# A minibinder for Clostridium frigoris Ku, swap by swap

The starting design was an 81-residue minibinder aimed at Ku, a non-homologous end joining protein from Clostridium frigoris. All structures and binding effects described here came from computational prediction, not from laboratory tests.

Target sequence: MHFAQLNQISPVYYEKTYQAAPEPGGEKAFELLRAALMSEQKIAIGKTVIGTKDTLMAIIPREEGILISTMFYADEIKELQKQYTKPVVSEQELNMAKTLISSMDTPFDPAKYKDEYQEKIRELIEIKISGKEIVASEPDRDVKVIDLMEALKASVEKAKNDKESA

Starting binder: GRRRRRRRRRRRYFPVYAKARPDGDEARIEVSVELDDDDDDGDRRELEFSFRLQGPPPPEVVEAIARHIAELALLLAEALS

Structure prediction before any mutation:
């Protein structure tokens, strides 16, 4: 096990990330670890065997707790086919772009973003349950109530797979 | 690195206990390290990690996480002793 700088690891190396929080009564040890890593701006990196494979793991401090992530090895990451040659950018062009970026600066709020596809599926199911008729306006006229149930099942499976895979 | 001395003395390891179990969409992990502390309170000091993971991770991943936390707990126990 060793420690690396918090911002040294490219996000592409993190495979699956889990949120950790202390149980009641376990707060002191949990906070000691989190605060020490945060104060030093470090992550803990270790290897362990999972099944028949050595797996890299990272323990990552956050303000709100600790993240624990499995990691890829370097040979598991596809590189870009080629790096580009960086052209010269004038100071004036750069300053104009910086000004535009700064004028559009907004704190990230994940609650503002919703999966609209999932919400549309729930709305259609509610209409069916309440006995309302679905007025289709899509190009496929063969879409039926059965298709709604299959779409819901597929969306649930996709959400589960994304949660487990990502 | 642990520094070893030529010894007539007791042990320099810390007993470690680790448990992990699934609980719905979480996994619960408990790691406890007994500190060799001979203070006057009569109770053994311990460093206890008790936490939950969202997800949950697959069982083999949960076990791997518990082993990593146990390793960190041992390093902290050496530093605190």
């Amino acid at each position: 096990m060793h420690f690396a700088q918090l911002n040294q690891i490219s996000p592409v190396y993190y495979e699956k990330t889990y949120q950790a929080a202390p149980e009641p009564g376990g707060e002191k040890a949990f906070e000691l670890l989190r605060a020490a890593l945060m104060s030093e701006q470090k992550i803990a990196i270790g290897k362990t065997v999972i099944g028949t494979k050595d797996t890299l793991m990272a323990i990552i401090p956050r303000e709100e707790g600790i993240l624990i992530s499995t990691m890829f090895y370097a040979d598991e990451i596809k590189e870009l086919q080629k790096q580009y040659t960086k052209p010269v950018v004038s100071e004036q062009e750069l300053n104009m772009a910086k000004t535009l970026i700064s004028s559009m600066d907004t704190p990230f709020d994940p609650a503002k973003y919703k999966d609209e596809y999932q919400e549309k599926i729930r709305e259609l199911i509610e209409i069916k349950i309440s006995g309302k008729e679905i007025v289709a306006s899509e190009p496929d006229r063969d879409v039926k109530v059965i298709d709604l149930m299959e779409a819901l099942k597929a969306s649930v499976e996709k959400a589960k797979n994304d949660k487990e895979s990502a | 690195g642990r520094r070893r001395r030529r010894r007539r003395r007791r042990r320099r390891y810390f007993p470690v206990y680790a448990k992990a179990r699934p609980d719905g969409d979480e996994a619960r992990i408990e790691v406890s390290v007994e500190l060799d502390d001979d203070d006057d309170d009569g109770d053994r000091r311990e460093l206890e990690f008790s936490f939950r993971l969202q997800g949950p991770p697959p069982p083999e991943v949960v076990e791997a996480i518990a082993r990593h936390i146990a390793e960190l707990a041992l390093l902290l126990a050496e530093a605190l002793s």

The binder met Ku along a strand and a helix. Its third strand paired backbone to backbone with Ku's Gln19, Ala21 and Glu23. Its second helix lay across a largely hydrophobic surface that included Ku's Met1, Phe3, Leu33, Ile50, Met57 and Ile59.

Each step made swaps in the parent sequence, meaning the best design up to that point. Swaps always refer to the binder, and target residues are marked as Ku's.

## Step 1: R28Y/E48F/R52I/L72V

In the binder, Arg28 formed a salt bridge with Ku's Glu23, Glu48 grazed Ku's Ala29, and Arg52 hydrogen-bonded to the backbone of Ku's Ala21 and Pro22. Helix residue Leu72 nestled among Ku's Met1, Phe3, Leu33, Ala44 and Ile59.

Compared with the parent sequence, these swaps were predicted to reduce affinity. The variant had no reliable placement on Ku, so its contacts could not be read. Removing arginines near an acidic residue may have hurt, but no swap was tested alone.

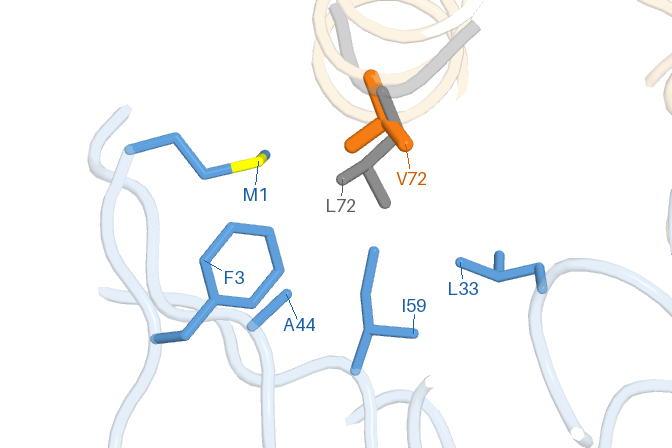
L72V is laid onto the parent's pose, with the old side chain gray, the new one orange, and Ku's Met1, Phe3, Leu33, Ala44 and Ile59 blue. Here and below, any dashes link polar atoms that lie close in one sampled model; the discussion ignores those that don't recur across predictions.

## Step 2: F49L/Q54N

Both swaps lay in the pairing strand, where Phe49 rested against Ku's Ala29 and Leu33, and Gln54 shared a backbone hydrogen bond with Ku's Gln19.

Predicted binding held about steady, and the parent was retained. Leu49 kept Ku's Ala29 but lost Leu33, while Asn54 preserved the pairing and added contact with Ku's Gln19. Neither original side chain seemed essential, although a loss and a gain could have cancelled.

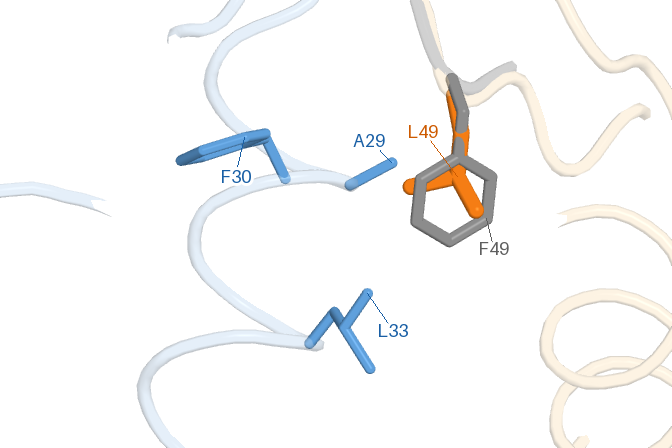
F49L is shown beside Ku's Ala29, Phe30 and Leu33.

## Step 3: L53R/R67G

The binder's strand residue Leu53 leaned on Ku's Ala20, and its helix residue Arg67 hydrogen-bonded to the backbone of Ku's Val49.

This pair was likely very detrimental to predicted binding, leaving no trustworthy bound arrangement. Either swap could have been responsible: arginine brought charge to a nonpolar contact, while glycine removed a hydrogen-bonding side chain and can loosen a helix.

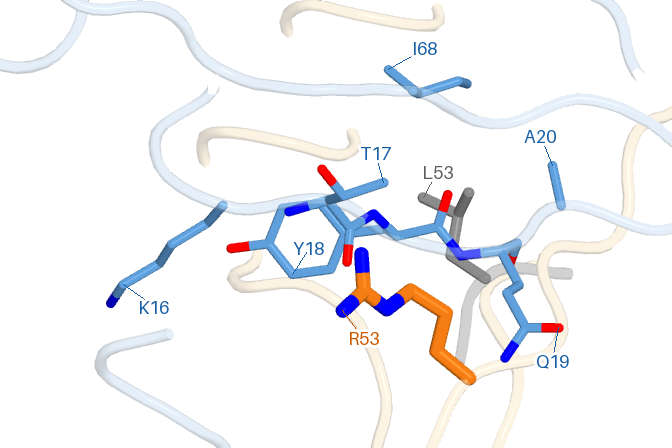
L53R is laid onto the parent's pose near Ku's Tyr18, Gln19, Ala20 and Ile68.

## Step 4: F51N/R52I/R67K

The binder's Phe51 touched Ku's Phe30, next to Arg52 on the pairing strand. Arg67 supplied the helix's hydrogen bond to Ku's Val49.

The sequence containing these swaps was predicted to bind much more loosely and could not be placed with confidence. Asparagine probably made a poor substitute in an aromatic contact. Isoleucine also lacked arginine's hydrogen-bonding side chain, so the blame could not be assigned.

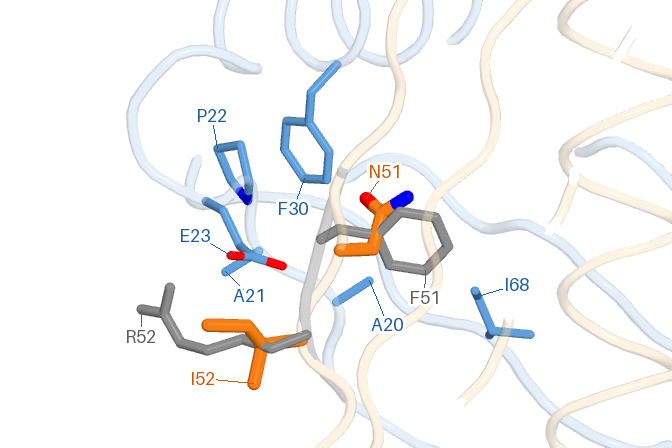
R52I and F51N are shown with Ku's Ala20, Ala21, Pro22, Glu23 and Phe30.

## Step 5: S50T/F51H/R52F/E60D

The binder's Ser50 paired with the backbone of Ku's Glu23, Phe51 met Ku's Phe30, and Arg52 lay along Ku's Ala21 and Pro22. On the helix, Glu60 touched Ku's Ile50.

Relative to the parent, the set was predicted to reduce affinity sharply, again without a dependable pose. As in step 4, position 51 became more polar and position 52 lost its charge, suggesting that this stretch needed its original chemistry.

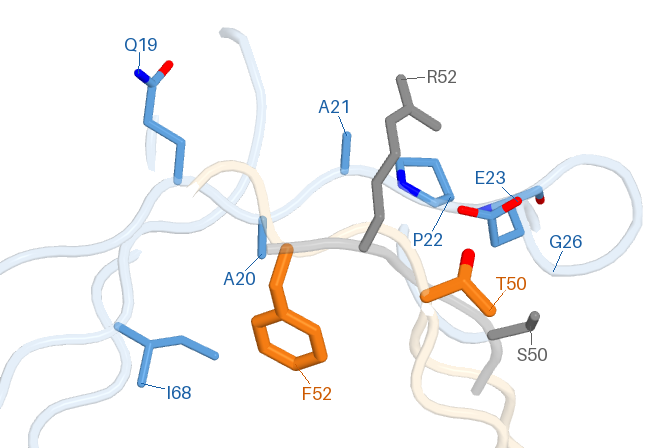
R52F and S50T are laid onto the parent's pose along Ku's Ala21, Pro22, Glu23 and Gly26.

## Step 6: E48R/S50R

These swaps sat toward the start of the pairing strand. The binder's Glu48 only brushed Ku's Ala29, while Ser50 paired with Ku's Glu23.

Modelled binding improved, and this variant became the parent sequence. Arg50 kept the pairing, reached Ku's Gly26 and hydrogen-bonded to the backbone of Ku's Pro24. Arg48 lightly touched Ku's Gly25, Gly26 and Ala29. Long hydrogen-bond donors plausibly suited the exposed backbone of this glycine-rich loop, and the added positive charge may have complemented Ku's Glu23.

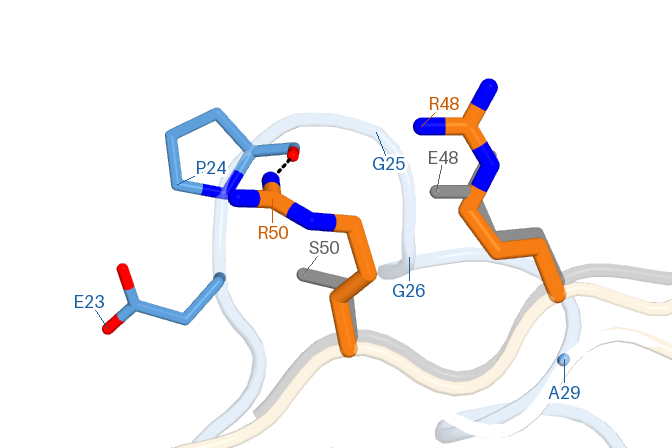
S50R and E48R are shown with Ku's Glu23, Pro24, Gly25, Gly26 and Ala29.

## Step 7: F51R/P57K

The binder's Phe51 contacted Ku's Phe30, and Pro57, in the loop after the strand, rested on Ku's Tyr18.

The swaps were likely highly detrimental to computed binding, and no convincing complex emerged. Both put charge against aromatic surfaces. Asparagine, histidine and arginine at position 51 had now all accompanied large losses, pointing to a hydrophobic requirement there, although each came with other changes.

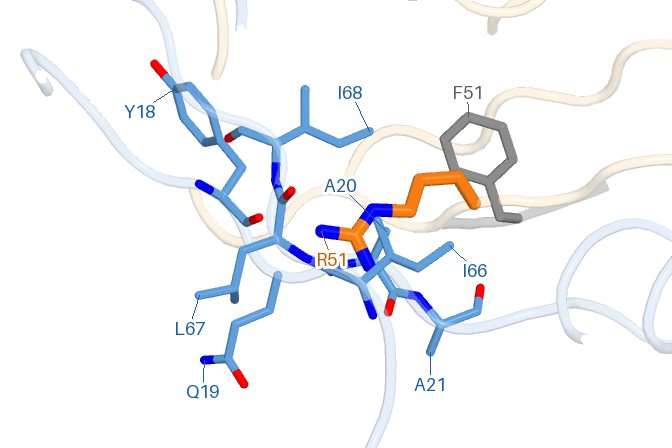
F51R is laid onto the parent's pose near Ku's Tyr18, Ala20, Ile66 and Ile68.

## Step 8: F49M/Q54A/L72A/A73L

On the strand, Phe49 touched Ku's Ala29, Phe30 and Leu33, and Gln54 paired with Ku's Gln19. On the helix, Leu72 occupied the patch around Ku's Met1 and Leu33, while Ala73 had no consistent contact.

This sequence was predicted to bind more tightly and became the parent. Met49 retained Ku's Phe30 and Leu33, Ala54 kept the pairing, Ala72 touched only Ku's Met1 and Leu33, and Leu73 skimmed Ku's Ala29. The binder's Arg48 and Arg50 gained hydrogen bonds to the backbone of Ku's Gly25 and Gly26, respectively, though Arg50 eased off Ku's Glu23.

Redistributing bulk may have seated the strand better. The result also suggested that shrinking position 72 was not enough to explain step 1.

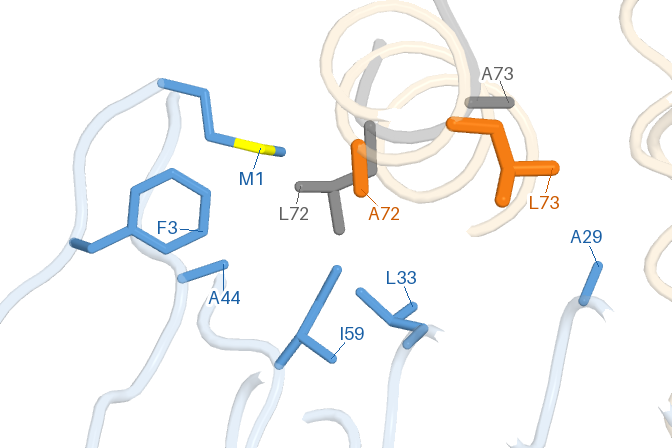
L72A and A73L are shown with Ku's Met1, Phe3, Ala29, Leu33 and Ile59.

## Step 9: P57V/H68V

The binder's Pro57 lay against Ku's Tyr18. Its helix residue His68 touched Ku's Met1, Gly46, Met57 and Ile59, and hydrogen-bonded to the backbone of that Met57.

The pair was predicted to roughly preserve affinity, so the parent stayed. Val57 still met Ku's Tyr18, while Val68 gave up the hydrogen bond and Ku's Met1. The binder's Arg67 lost a hydrogen bond to Ku's Thr48, but Phe51 gained Ku's Ala20 and Ile65 gained Ku's Tyr18. New nonpolar contact may have offset the polar losses.

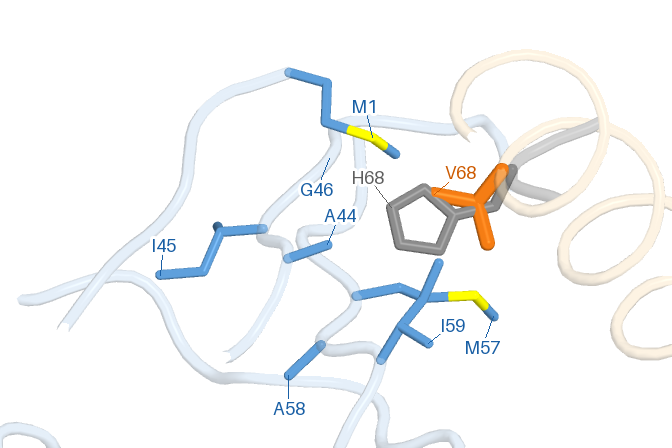
H68V is shown among Ku's Met1, Gly46, Met57 and Ile59.

## Step 10: A64G/H68V/L75V

These swaps ran along one face of the binder's helix. Ala64 touched Ku's Thr48 and Ile50, His68 sat by Ku's Gly46 and Met57, and Leu75 reached Ku's Met1 and Phe3.

Predicted binding improved, and all three were carried forward. The backbone of Gly64 hydrogen-bonded to Ku's Thr48, Val68 met Ku's Gly46 and Met57, and Val75 kept Ku's Phe3. The binder's Ile65 also reached Ku's Tyr18. Smaller side chains may have let the helix settle closer. Since H68V had brought no gain alongside P57V, its partners here probably mattered.

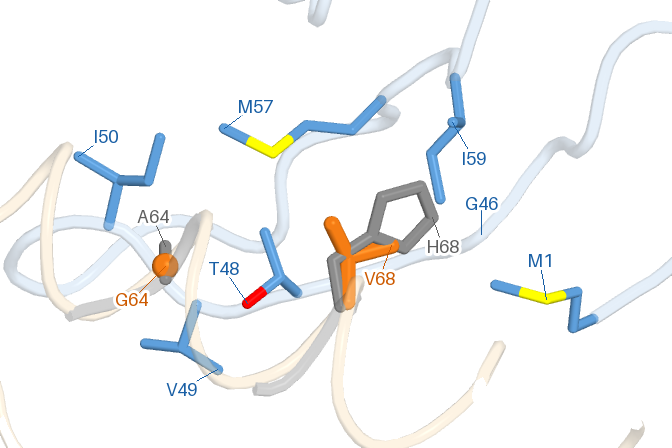
H68V and A64G are shown against Ku's Gly46, Thr48, Ile50 and Met57.

## Step 11: P15T/D23E/S32I

The binder's Pro15 sat in a loop, Asp23 in the first strand and Ser32 in the second. None made lasting contact with Ku.

These swaps were likely neutral for predicted binding and were not adopted. The replacements also stayed clear of Ku, which presumably explained the lack of effect.

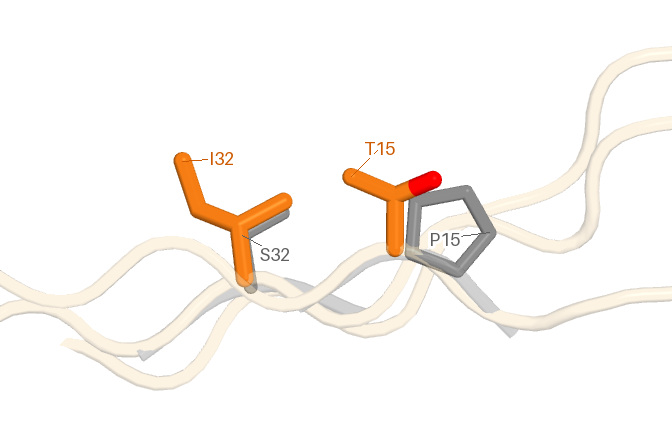
P15T and S32I are shown, with no Ku residue close enough to draw.

## Step 12: R28H/V68L/I69Y/E71F

The binder's Arg28 held the salt bridge to Ku's Glu23. Along the helix, Val68 met Ku's Gly46 and Met57, Ile69 met Ku's Ile59 and Ile68, and Glu71 hydrogen-bonded to the backbone of Ku's Met1.

The resulting sequence was modelled to bind far more loosely. His28 offered a hydrogen bond in place of the salt bridge, and the binder's Arg52 lost its own salt bridge to Ku's Glu23. Leu68 touched more of Ku and Tyr69 kept the same partners, but Phe71 lost the hydrogen bond. Broader hydrophobic contact apparently could not repay the polar losses, and the added bulk may have crowded the helix.

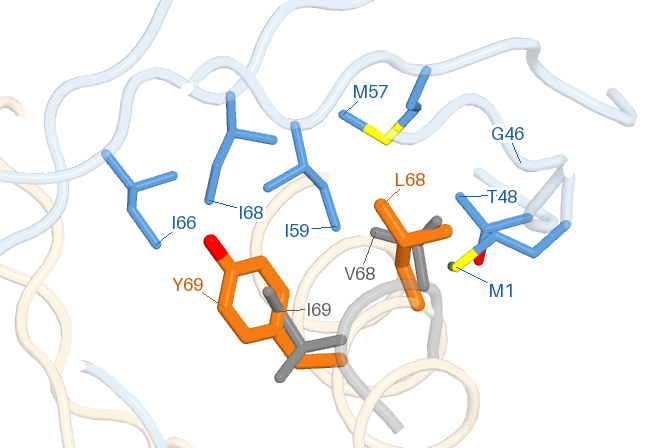
V68L and I69Y are shown with Ku's Gly46, Thr48, Met57, Ile59 and Ile68.

## Step 13: R28Y/M49L/R50K/I69L

The binder's Arg28 paired its charge with Ku's Glu23, and Arg50 hydrogen-bonded to the backbone of Ku's Glu23, Pro24 and Gly26. Met49 covered Ku's Phe30 and Leu33, and Ile69 touched Ku's Ile59 and Ile68.

Against the parent, this combination was predicted to reduce affinity greatly. Tyr28 merely rested on Ku's Glu23, and Lys50 lost the bonds to Ku's Pro24 and Gly26. Leu49 traded Ku's Leu33 for Ala29, while Leu69 kept its partners. With leucine at position 49 tolerated in step 2, the lost arginines were the likelier cause.

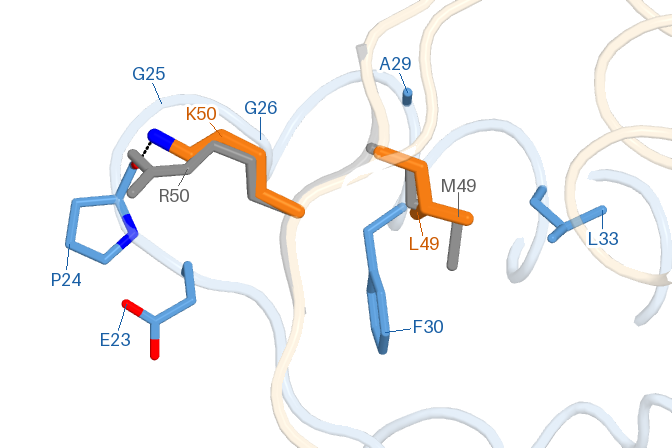
R50K and M49L are shown beside Ku's Glu23, Pro24, Gly26, Phe30 and Leu33.

## Step 14: E60P/V61I/I69Q

Early in the binder's helix, Glu60 touched Ku's Ile50, and Val61 touched Ku's Tyr18 and Ile50. Further along, Ile69 lay against Ku's Ile59 and Ile68.

Computed binding worsened. Ile61 kept its partners, but Pro60 scarcely reached Ku's Ile50, Gln69 lost Ku's Ile59, and the binder's Gly64 lost its bond to Ku's Thr48. A polar amide probably fitted poorly among isoleucines, and proline may have shifted the helix.

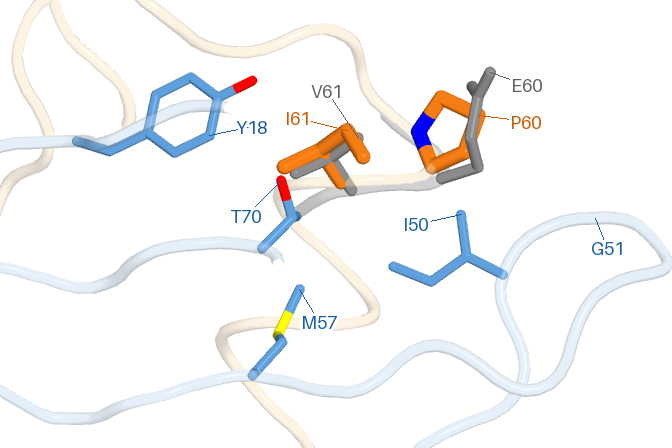
V61I and E60P are shown near Ku's Tyr18, Ile50 and Met57.

## Step 15: L47M/R52L/V75I

The binder's Leu47 grazed Ku's Ala29 and Leu32, and Val75 touched Ku's Phe3. Arg52 bonded to the backbone of Ku's Ala21 and Pro22 and formed a salt bridge with Ku's Glu23.

The set was likely detrimental to predicted binding. Met47 settled on Ku's Ala29 and Ile75 added Ku's Met1. Leu52 kept the strand pairing but lost the Pro22 bond and the salt bridge, while the binder's Arg50 lost its bond to Ku's Gly26. Weaker polar anchoring seemed the best explanation, consistent with the earlier replacements of Arg52.

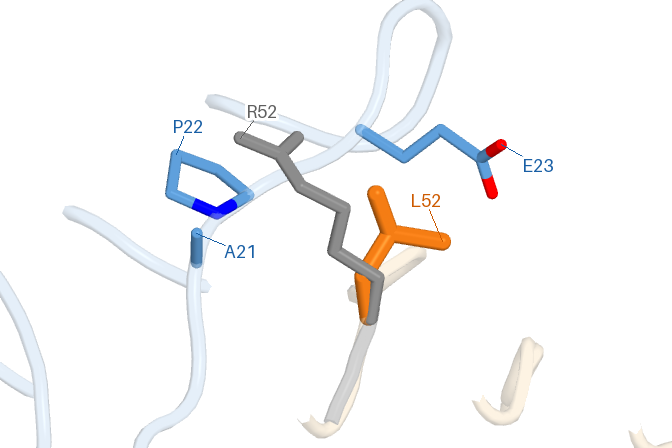
R52L is shown beside Ku's Ala21, Pro22 and Glu23.

## The final design

The best design came from step 10 and carried E48R/F49M/S50R/Q54A/A64G/H68V/L72A/A73L/L75V. It was predicted to bind far better than the start, with a confidently modelled interface.

Final binder: GRRRRRRRRRRRYFPVYAKARPDGDEARIEVSVELDDDDDDGDRRELRMRFRLAGPPPPEVVEGIARVIAEALLVLAEALS

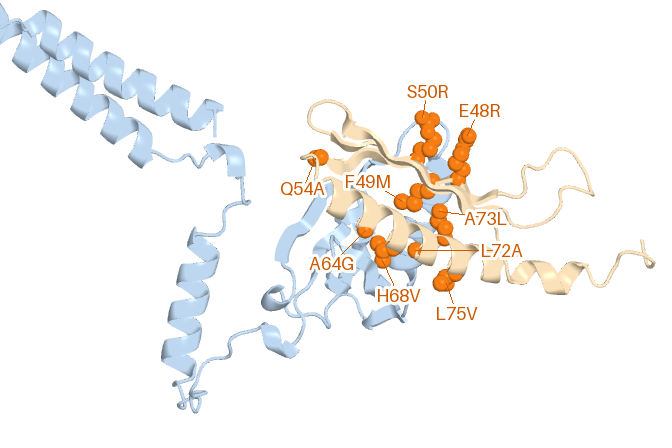
The whole final complex is shown with Ku pale blue, the binder pale orange, and side chains that differ from the start as orange spheres.

## What Ku wants from a binder

Because swaps came in groups, preferences at single positions remained inferences. The predictions favored a binder strand paired with Ku's Gln19, Ala21 and Glu23, with arginines at binder positions 28, 48, 50 and 52 engaging Ku's Glu23 and the surrounding loop backbone. Between these, they favored hydrophobic side chains: the binder's Met49 and Phe51 against Ku's Phe30, and Leu53 against Ku's Ala20. Binder position 54 paired through its backbone and accepted several side chains.

On the binder's helix, the predictions favored compact residues at 64, 68, 72 and 75, isoleucines at 65 and 69 against Ku's hydrophobic sheet, and Arg67 and Glu71 hydrogen-bonding to Ku's backbone. They argued against replacing Arg28, Arg50 or Arg52, placing polar or charged groups at 51, 53 or 69, and adding bulk to the helix face at the expense of hydrogen bonds.